# A minibinder against the sheet and helix face of an Armatimonas DUF4258 protein

The surface covered by the binder combines β-strands bearing aromatic and aliphatic side chains, an arginine-rich helix and adjoining loops. It belongs to a DUF4258 domain-containing protein from Armatimonas, and the sequence shown may be one domain of that protein. All structures and binding effects are evaluated in silico rather than measured.

Target sequence: MVLQQCDVFSEMGFQKTVHFERRQVQRGIRDQVVILALKFGRRFYEKGGDRVFFLGRRQLPQGIAPQLADRAQGTAVVVSADGSLITTFRNPDFSKTLRHRQ

Starting binder, 78 residues: SYEKIFRALRKLFRKAAKKYPKQGPKERKKTLKKLKRKMEKAIRKEARSEAEKNFGKQLADDYVELLREGTADEFLRQ

Here is the predicted structure of the unmutated complex.
């Protein structure tokens, strides 16, 4: 029997869905990357609804292994207002425009 | 902008998700086709870069799949 860290998301106020887990498997997005996005990611659409957490390289804390940083960069996590993890995907250009503004 | 794309697709998804569970197979197929077309249109209207197009396409595909899976009502309770 393999014990999982499935409770880490509920401790953060989130719940995985079957769809979310399928997208993780299909797209190779590990729980560790999802946790980084939820903790450090930039948020869009905070107004009482679904949210997107986007994890750009600038949002990663210092000390993260370079291989993990490369896998995490550009990850988007979509969360409903009640904390349900809806979907996740990688989009490396997600914040490019924002970064180049003065 | 990403925000406008997300907001537009979410609105379209929620509207379809309210009626989709009540529909028979024929109507469900039409609802998915209409939803896909409306989402593609919204992405074309709001996307200003290739990254924004890709974001919209991936999100739209995921929303459509949520309806097909029959799990969309988990996300309507907000």
């Amino acid at each position: 029997m393999v014990l999982q860290q499935c409770d880490v998301f509920s401790e953060m106020g989130f719940q995985k869905t079957v769809h979310f887990e399928r997208r993780q498997v299909q797209r190779g997005i590990r729980d560790q990357v999802v946790i980084l996005a939820l903790k450090f990611g930039r948020r869009f659409y905070e107004k009482g609804g679904d949210r997107v957490f986007f994890l750009g390289r600038r949002q990663l804390p210092q000390g993260i292994a370079p291989q993990l940083a490369d896998r995490a960069q550009g990850t988007a996590v979509v969360v409903s207002a009640d904390g349900s993890l809806i979907t996740t995907f990688r989009n490396p250009d997600f914040s490019k425009t924002l970064r180049h503004r003065q | 902008s990403y925000e406008k794309i997300f907001r537009a697709l979410r609105k379209l998804f929620r509207k379809a998700a309210k009626k989709y569970p009540k529909q028979g197979p024929k109507e469900r197929k039409k609802t998915l086709k209409k939803l896909k077309r409306k989402m593609e249109k919204a992405i074309r209207k709001e996307a200003r870069s290739e990254a924004e197009k890709n974001f919209g396409k991936q999100l739209a595909d995921d929303y459509v799949e949520l309806l097909r899976e029959g799990t969309a009502d988990e996300f309507l309770r907000q």

Helix 1 of the binder lies along the target's strands at F44 to V52. Helix 3 runs from the target's N91 loop across F89 and T87 to the helix carrying H19, R22, R23 and R27. Each candidate is compared with the parent, the best design up to that point.

## The target's N91 loop and the patch around D50

For the variant with A to Q at position 51, in helix 3, binding to the target probably improves. The backbone hydrogen bond to target N91 persists, while packing against target D93 disappears, as does the contact of binder Q78 with target A81. These changes do not explain the gain. The candidate becomes the parent.

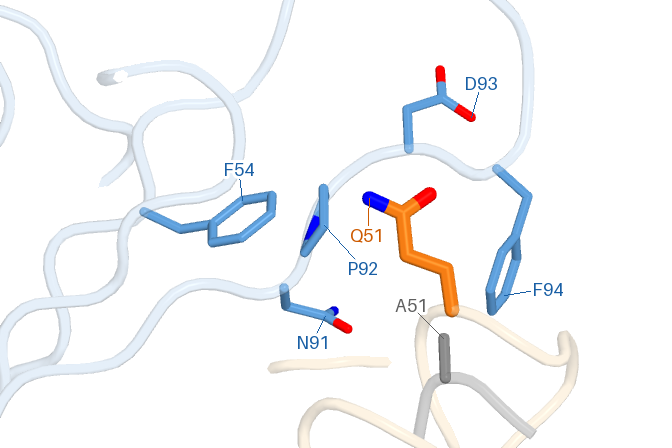
A to Q at binder position 51 near target N91, P92 and D93, with the old side chain gray, the new one orange and target residues blue. Dashes in these pictures mark polar contacts in a single prediction; some don't hold up in repeat predictions, and the text doesn't count them.

F to Y at position 6, in helix 1, is expected to lower affinity for the target. The phenylalanine rests against target F44, E46, D50, R51 and V52. Tyrosine hydrogen-bonds to the D50 backbone but packs only against D50 and V52, suggesting that its hydroxyl prevents the ring from seating fully. The parent keeps F6.

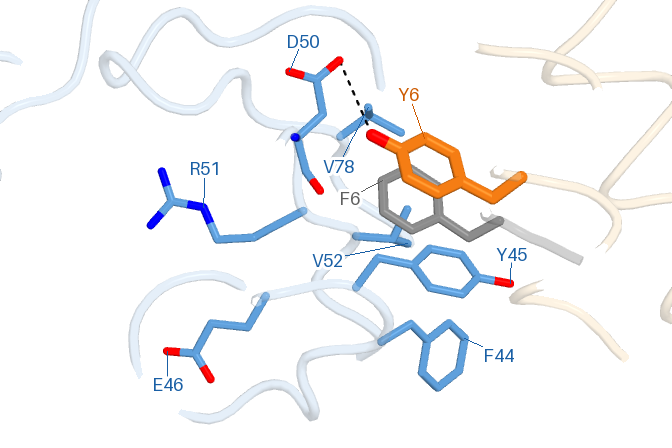
F to Y at binder position 6, with target F44, E46, D50, R51 and V52.

The prediction for R to H at position 10, also in helix 1, is much stronger binding. Histidine still packs against target E46 and D50, with a hydrogen bond to D50 replacing the salt bridge. Binder R14 now pairs with D50, and binder Y2 and F55 reach target F54. Removing the bulky arginine may let the helix settle more favorably. The mutation is carried forward.

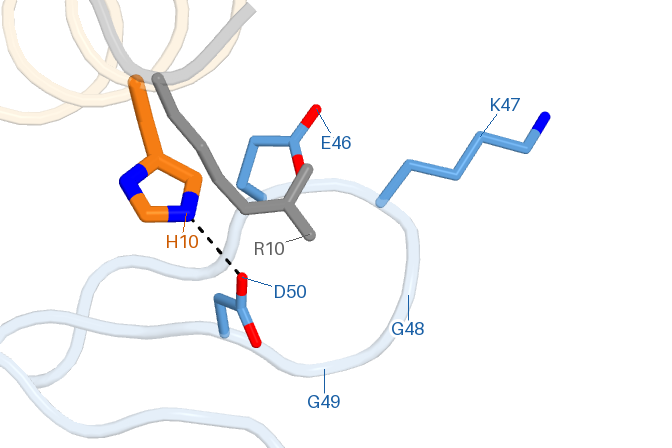
R to H at binder position 10, beside target E46 to D50.

With H to K at position 10, binding probably improves. Lysine forms salt bridges with both target E46 and D50, which suggests that a flexible, positively charged side chain suits this acidic pair. Binder E3 and Q51 gain hydrogen bonds to the backbones of target Y45 and N91, respectively, although the R14 salt bridge and some peripheral packing are lost. This candidate is the new parent.

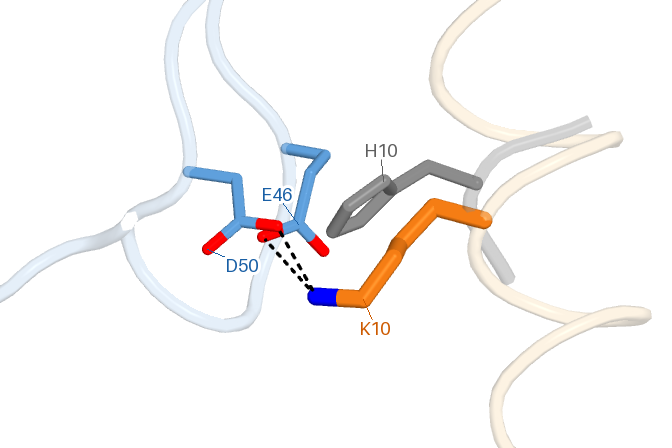
H to K at binder position 10, with target E46 and D50.

## The ends of the interface and the binder's own packing

Together, E to R at position 3 and F to L at position 75 are expected to lower affinity sharply. In helix 1, E3 packs against target F44 and hydrogen-bonds to the Y45 backbone, whereas arginine only grazes Y45. In helix 4, leucine retains target T17 and I86 but loses S84. Binder F6, R7 and F55 also shed contacts. This candidate cannot separate the effects of the mutations, and neither is retained.

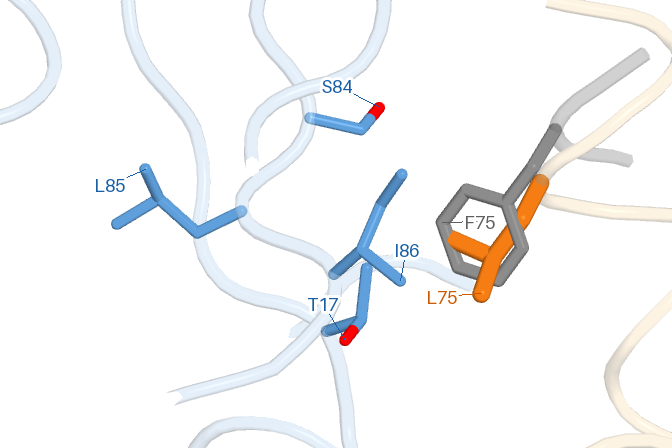
F to L at binder position 75, with target T17, S84 and I86.

The variant with L to M at position 66, in helix 3, is predicted to bind much more weakly. Methionine keeps the contact with target H19 and adds I86. However, binder F6 leaves target F44, and binder R7 and F55 lose hydrogen bonds to target Y45 and N91. The longer side chain may shift the whole binder, outweighing the added packing. L66 stays.

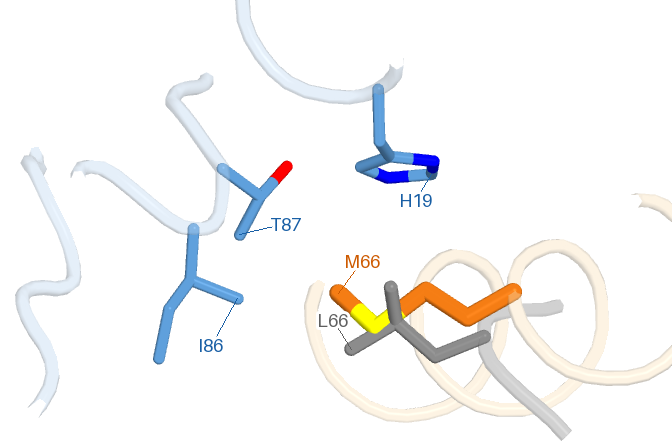
L to M at binder position 66, with target H19, I86 and T87.

For N to S at position 54, in helix 3, binding probably remains about the same. Serine preserves the hydrogen bond to target N91 without the asparagine's packing against it, so a small polar group appears sufficient. The parent is unchanged.

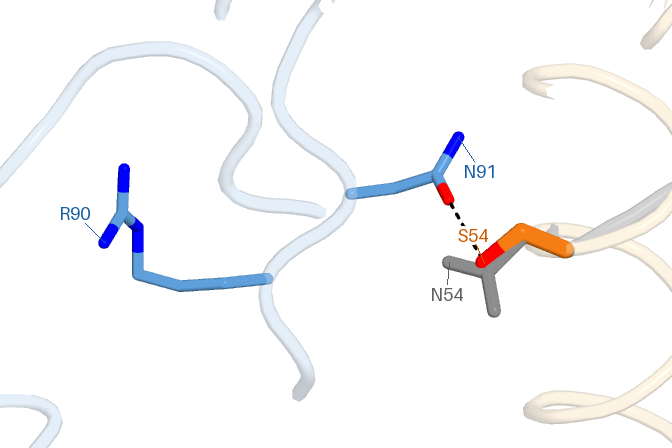
N to S at binder position 54, beside target R90 and N91.

Q to Y at position 51 is expected to reduce affinity. The parent's glutamine hydrogen-bonds with target N91 through both its backbone and its side chain, and lies against P92 and D93. Tyrosine keeps only the D93 contact, and binder E3 loses its bond to target Y45. The rigid ring seems poorly suited to this loop, and Q51 is kept.

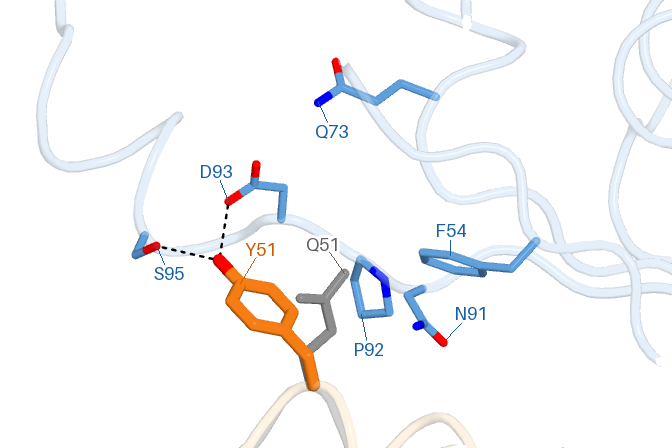
Q to Y at binder position 51, with target N91, P92 and D93.

The prediction for F to L at position 13, in helix 1, is much weaker binding. Neither residue makes steady contact with the target, yet binder E3 loses its bond to target Y45, and binder F75 leaves target T17. The phenylalanine may support the internal packing that positions the helices, though the contacts do not establish this. The candidate is dropped.

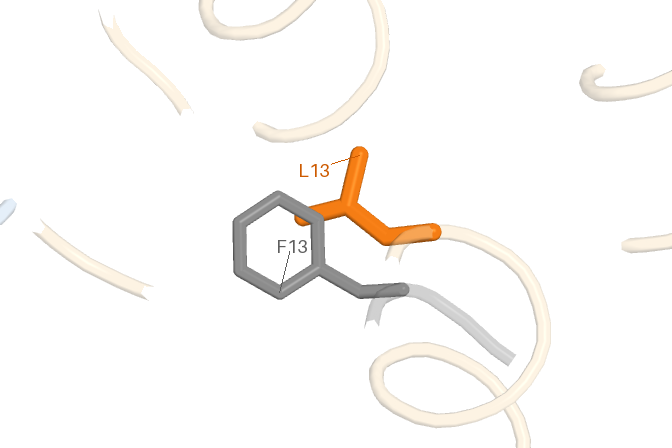
F to L at binder position 13, with no target residue close enough to be drawn.

## Charged and aromatic contacts of the binder's helices and tail

With K to R at position 10 and E to D at position 69, binding probably deteriorates greatly. Arginine pairs with target D50 but not E46. In helix 3, the shorter aspartate keeps the salt bridge to target R22 but loses the hydrogen bond to H19. Bonds to the target's Y45 and N91 backbones also disappear. The result agrees with arginine's earlier showing at position 10, but either mutation could contribute. Both are discarded.

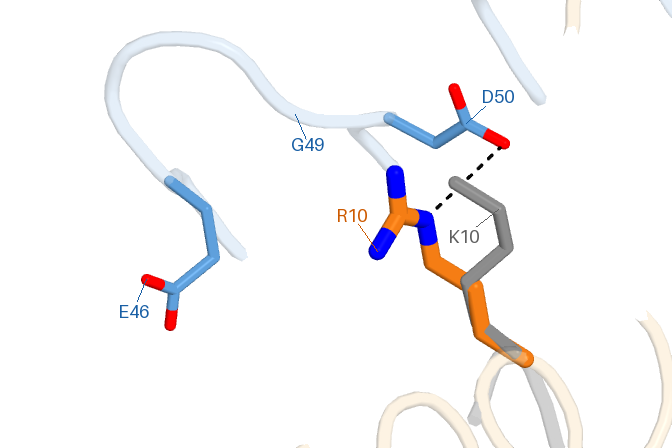
K to R at binder position 10, with target E46, G49 and D50.

F to Y at position 6, now in the parent carrying K10, is expected to lower affinity substantially. Of the phenylalanine's broad contact with target F44 to E46 and D50 to V52, only V52 remains. Binder R7 and F55 lose hydrogen bonds as well. The site again appears to accommodate a hydroxyl poorly, and F6 stays.

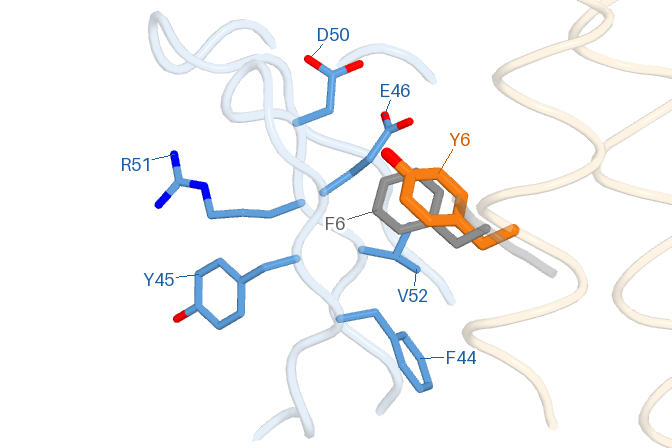
F to Y at binder position 6, among target F44 to E46 and D50 to V52.

The variant combining Q to V at position 51 with Q to H at position 78 is predicted to bind far more weakly. In the parent, Q51 engages the target's N91 loop and the C-terminal Q78 touches target D82. The candidate cannot be placed reliably on the target, so its contacts are unknown. It is not carried forward.

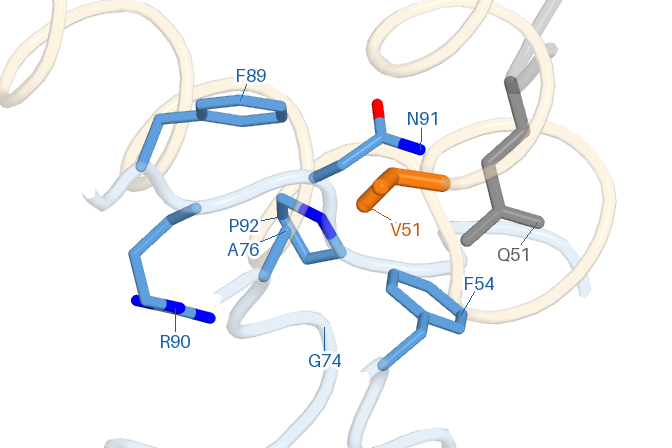
Q to V at binder position 51, with the variant laid onto the earlier design's pose near target F89 to P92.

For Q to H at position 78 alone, binding probably stays about the same. The contact with target D82 is lost, as are the hydrogen bonds from binder N54 and F55 to target N91. This tolerance points to V51 as the likelier cause of the preceding loss, perhaps because valine has no polar side chain and favors helices less. The parent is retained.

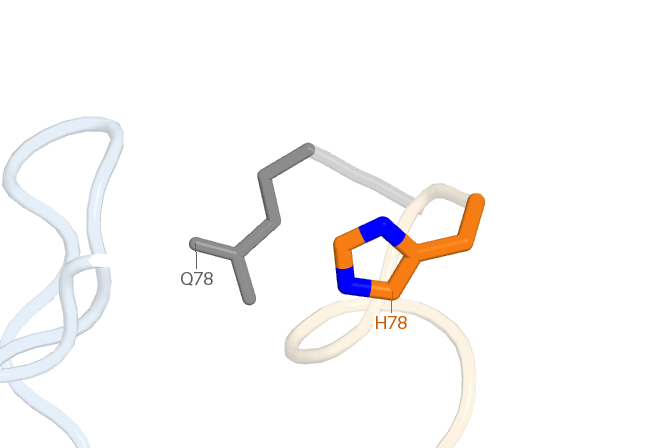
Q to H at binder position 78, with the old binder laid onto the new pose and no target residue close enough to be drawn.

R to K at position 7, in helix 1, is expected to leave affinity essentially intact. Lysine gives up the hydrogen bond to the backbone of target Y45 but packs against Y45 and E46, so that bond appears dispensable. The parent keeps R7.

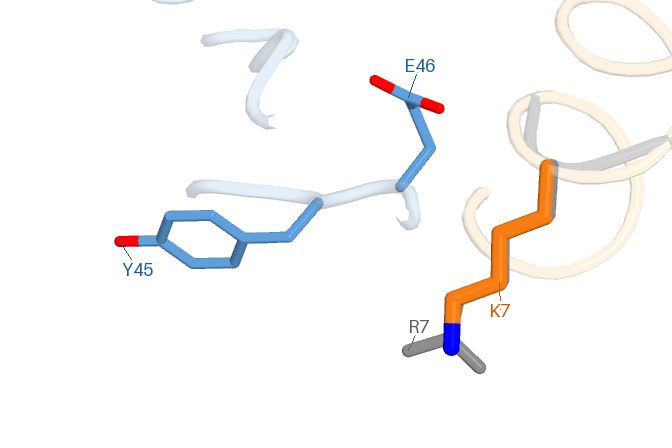
R to K at binder position 7, with target Y45 and E46.

## The target's basic helix and the F44 strand

The prediction for E to D at position 65 together with F to L at position 75 is stronger binding. In helix 3, aspartate trades packing against target H19 for a salt bridge with R23. L75 has no steady target contact, giving up T17, S84 and I86. Binder L66 now reaches I86, while binder N54 loses its bond to target N91. The new charge pair is a plausible benefit, but neither mutation is tested alone. Both enter the parent.

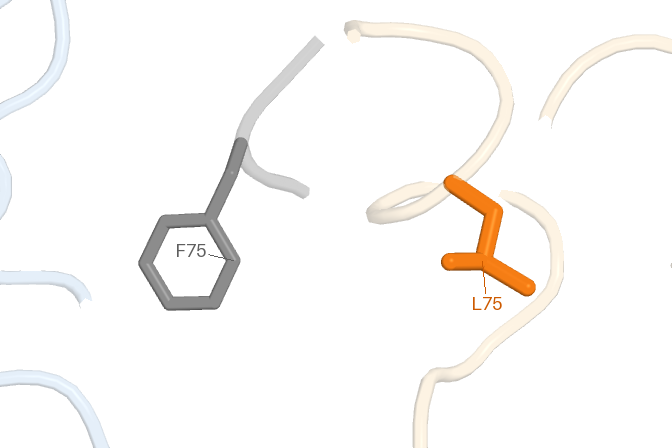
F to L at binder position 75, with the old binder laid onto the new pose and no target residue close enough to be drawn.

With E to S at position 3, binding probably deteriorates markedly. Serine only brushes target F44 and loses the hydrogen bond to the Y45 backbone. Arginine also lacked that bond in the earlier paired mutation, suggesting that the site needs both glutamate's reach and its hydrogen-bond acceptor. E3 is kept.

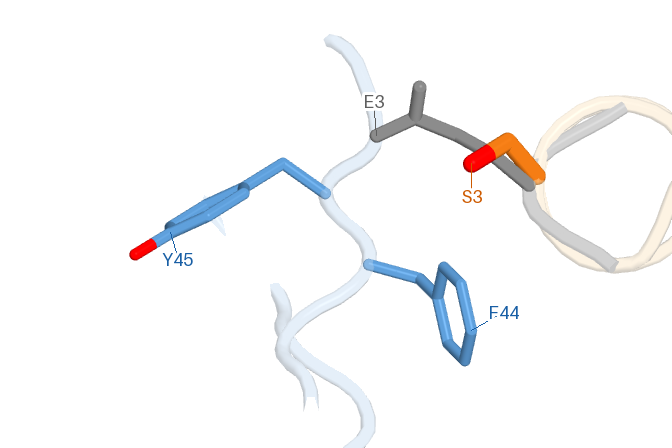
E to S at binder position 3, with target F44 and Y45.

L to Q at position 59 and D to E at position 62, both in helix 3, are together expected to lower affinity greatly. Glutamine makes only marginal contact where leucine packed against target F89. Glutamate retains the bonds to target R23, R27 and T87 and adds one to H19, but binder E3 and F6 lose contacts around target Y45. A polar group on a hydrophobic patch or a displacement by the longer acid could be responsible. The parent stands.

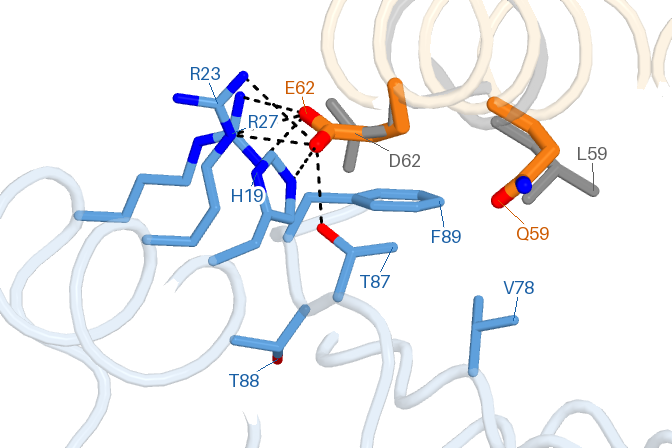
L to Q at binder position 59 and D to E at position 62, with target H19, R23, R27, T87 and F89.

## What the target favors

The best design carries A to Q at position 51, R to K at position 10, E to D at position 65 and F to L at position 75. It is predicted to bind much more strongly than the starting binder, with a confidently modelled interface.

Final binder: SYEKIFRALKKLFRKAAKKYPKQGPKERKKTLKKLKRKMEKAIRKEARSEQEKNFGKQLADDYVDLLREGTADELLRQ

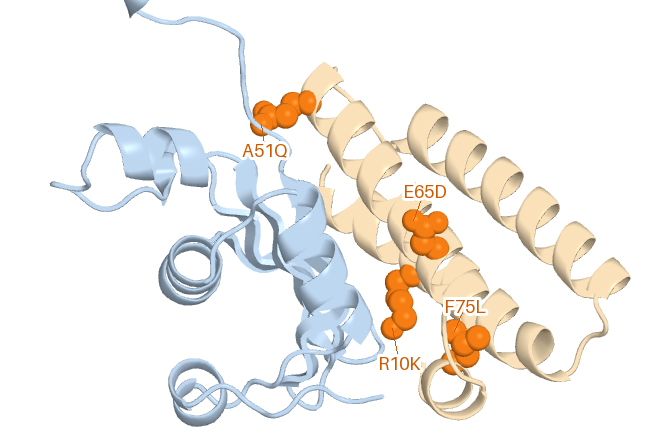
The final complex, with the target pale blue, the binder pale orange and side chains that differ from the start as orange spheres.

In binder helix 1, the predictions favor glutamate at position 3 for the target's Y45 backbone, phenylalanine at 6 between target F44 and V52, and lysine at 10 for target E46 and D50. Phenylalanine is also preferred to leucine at 13, away from the interface.

In helix 3, they favor glutamine at 51 beside the target's N91 loop. Hydrophobic F55 and L59 cover target F89, and L66 meets target H19 and I86. The binder's acidic D62, D65 and E69 complement target R22, R23 and R27, although none is varied alone. Binder positions 7, 54 and 78 tolerate the substitutions tried, and the contacts of F75 appear unnecessary when D65 is present.

The predictions argue against serine at binder position 3, tyrosine at 6 or 51, arginine at 10 and methionine at 66, and less directly against arginine at 3 and valine at 51. Added local contacts do not ensure a predicted gain, particularly when helix 1 loses its hold on the target's strands.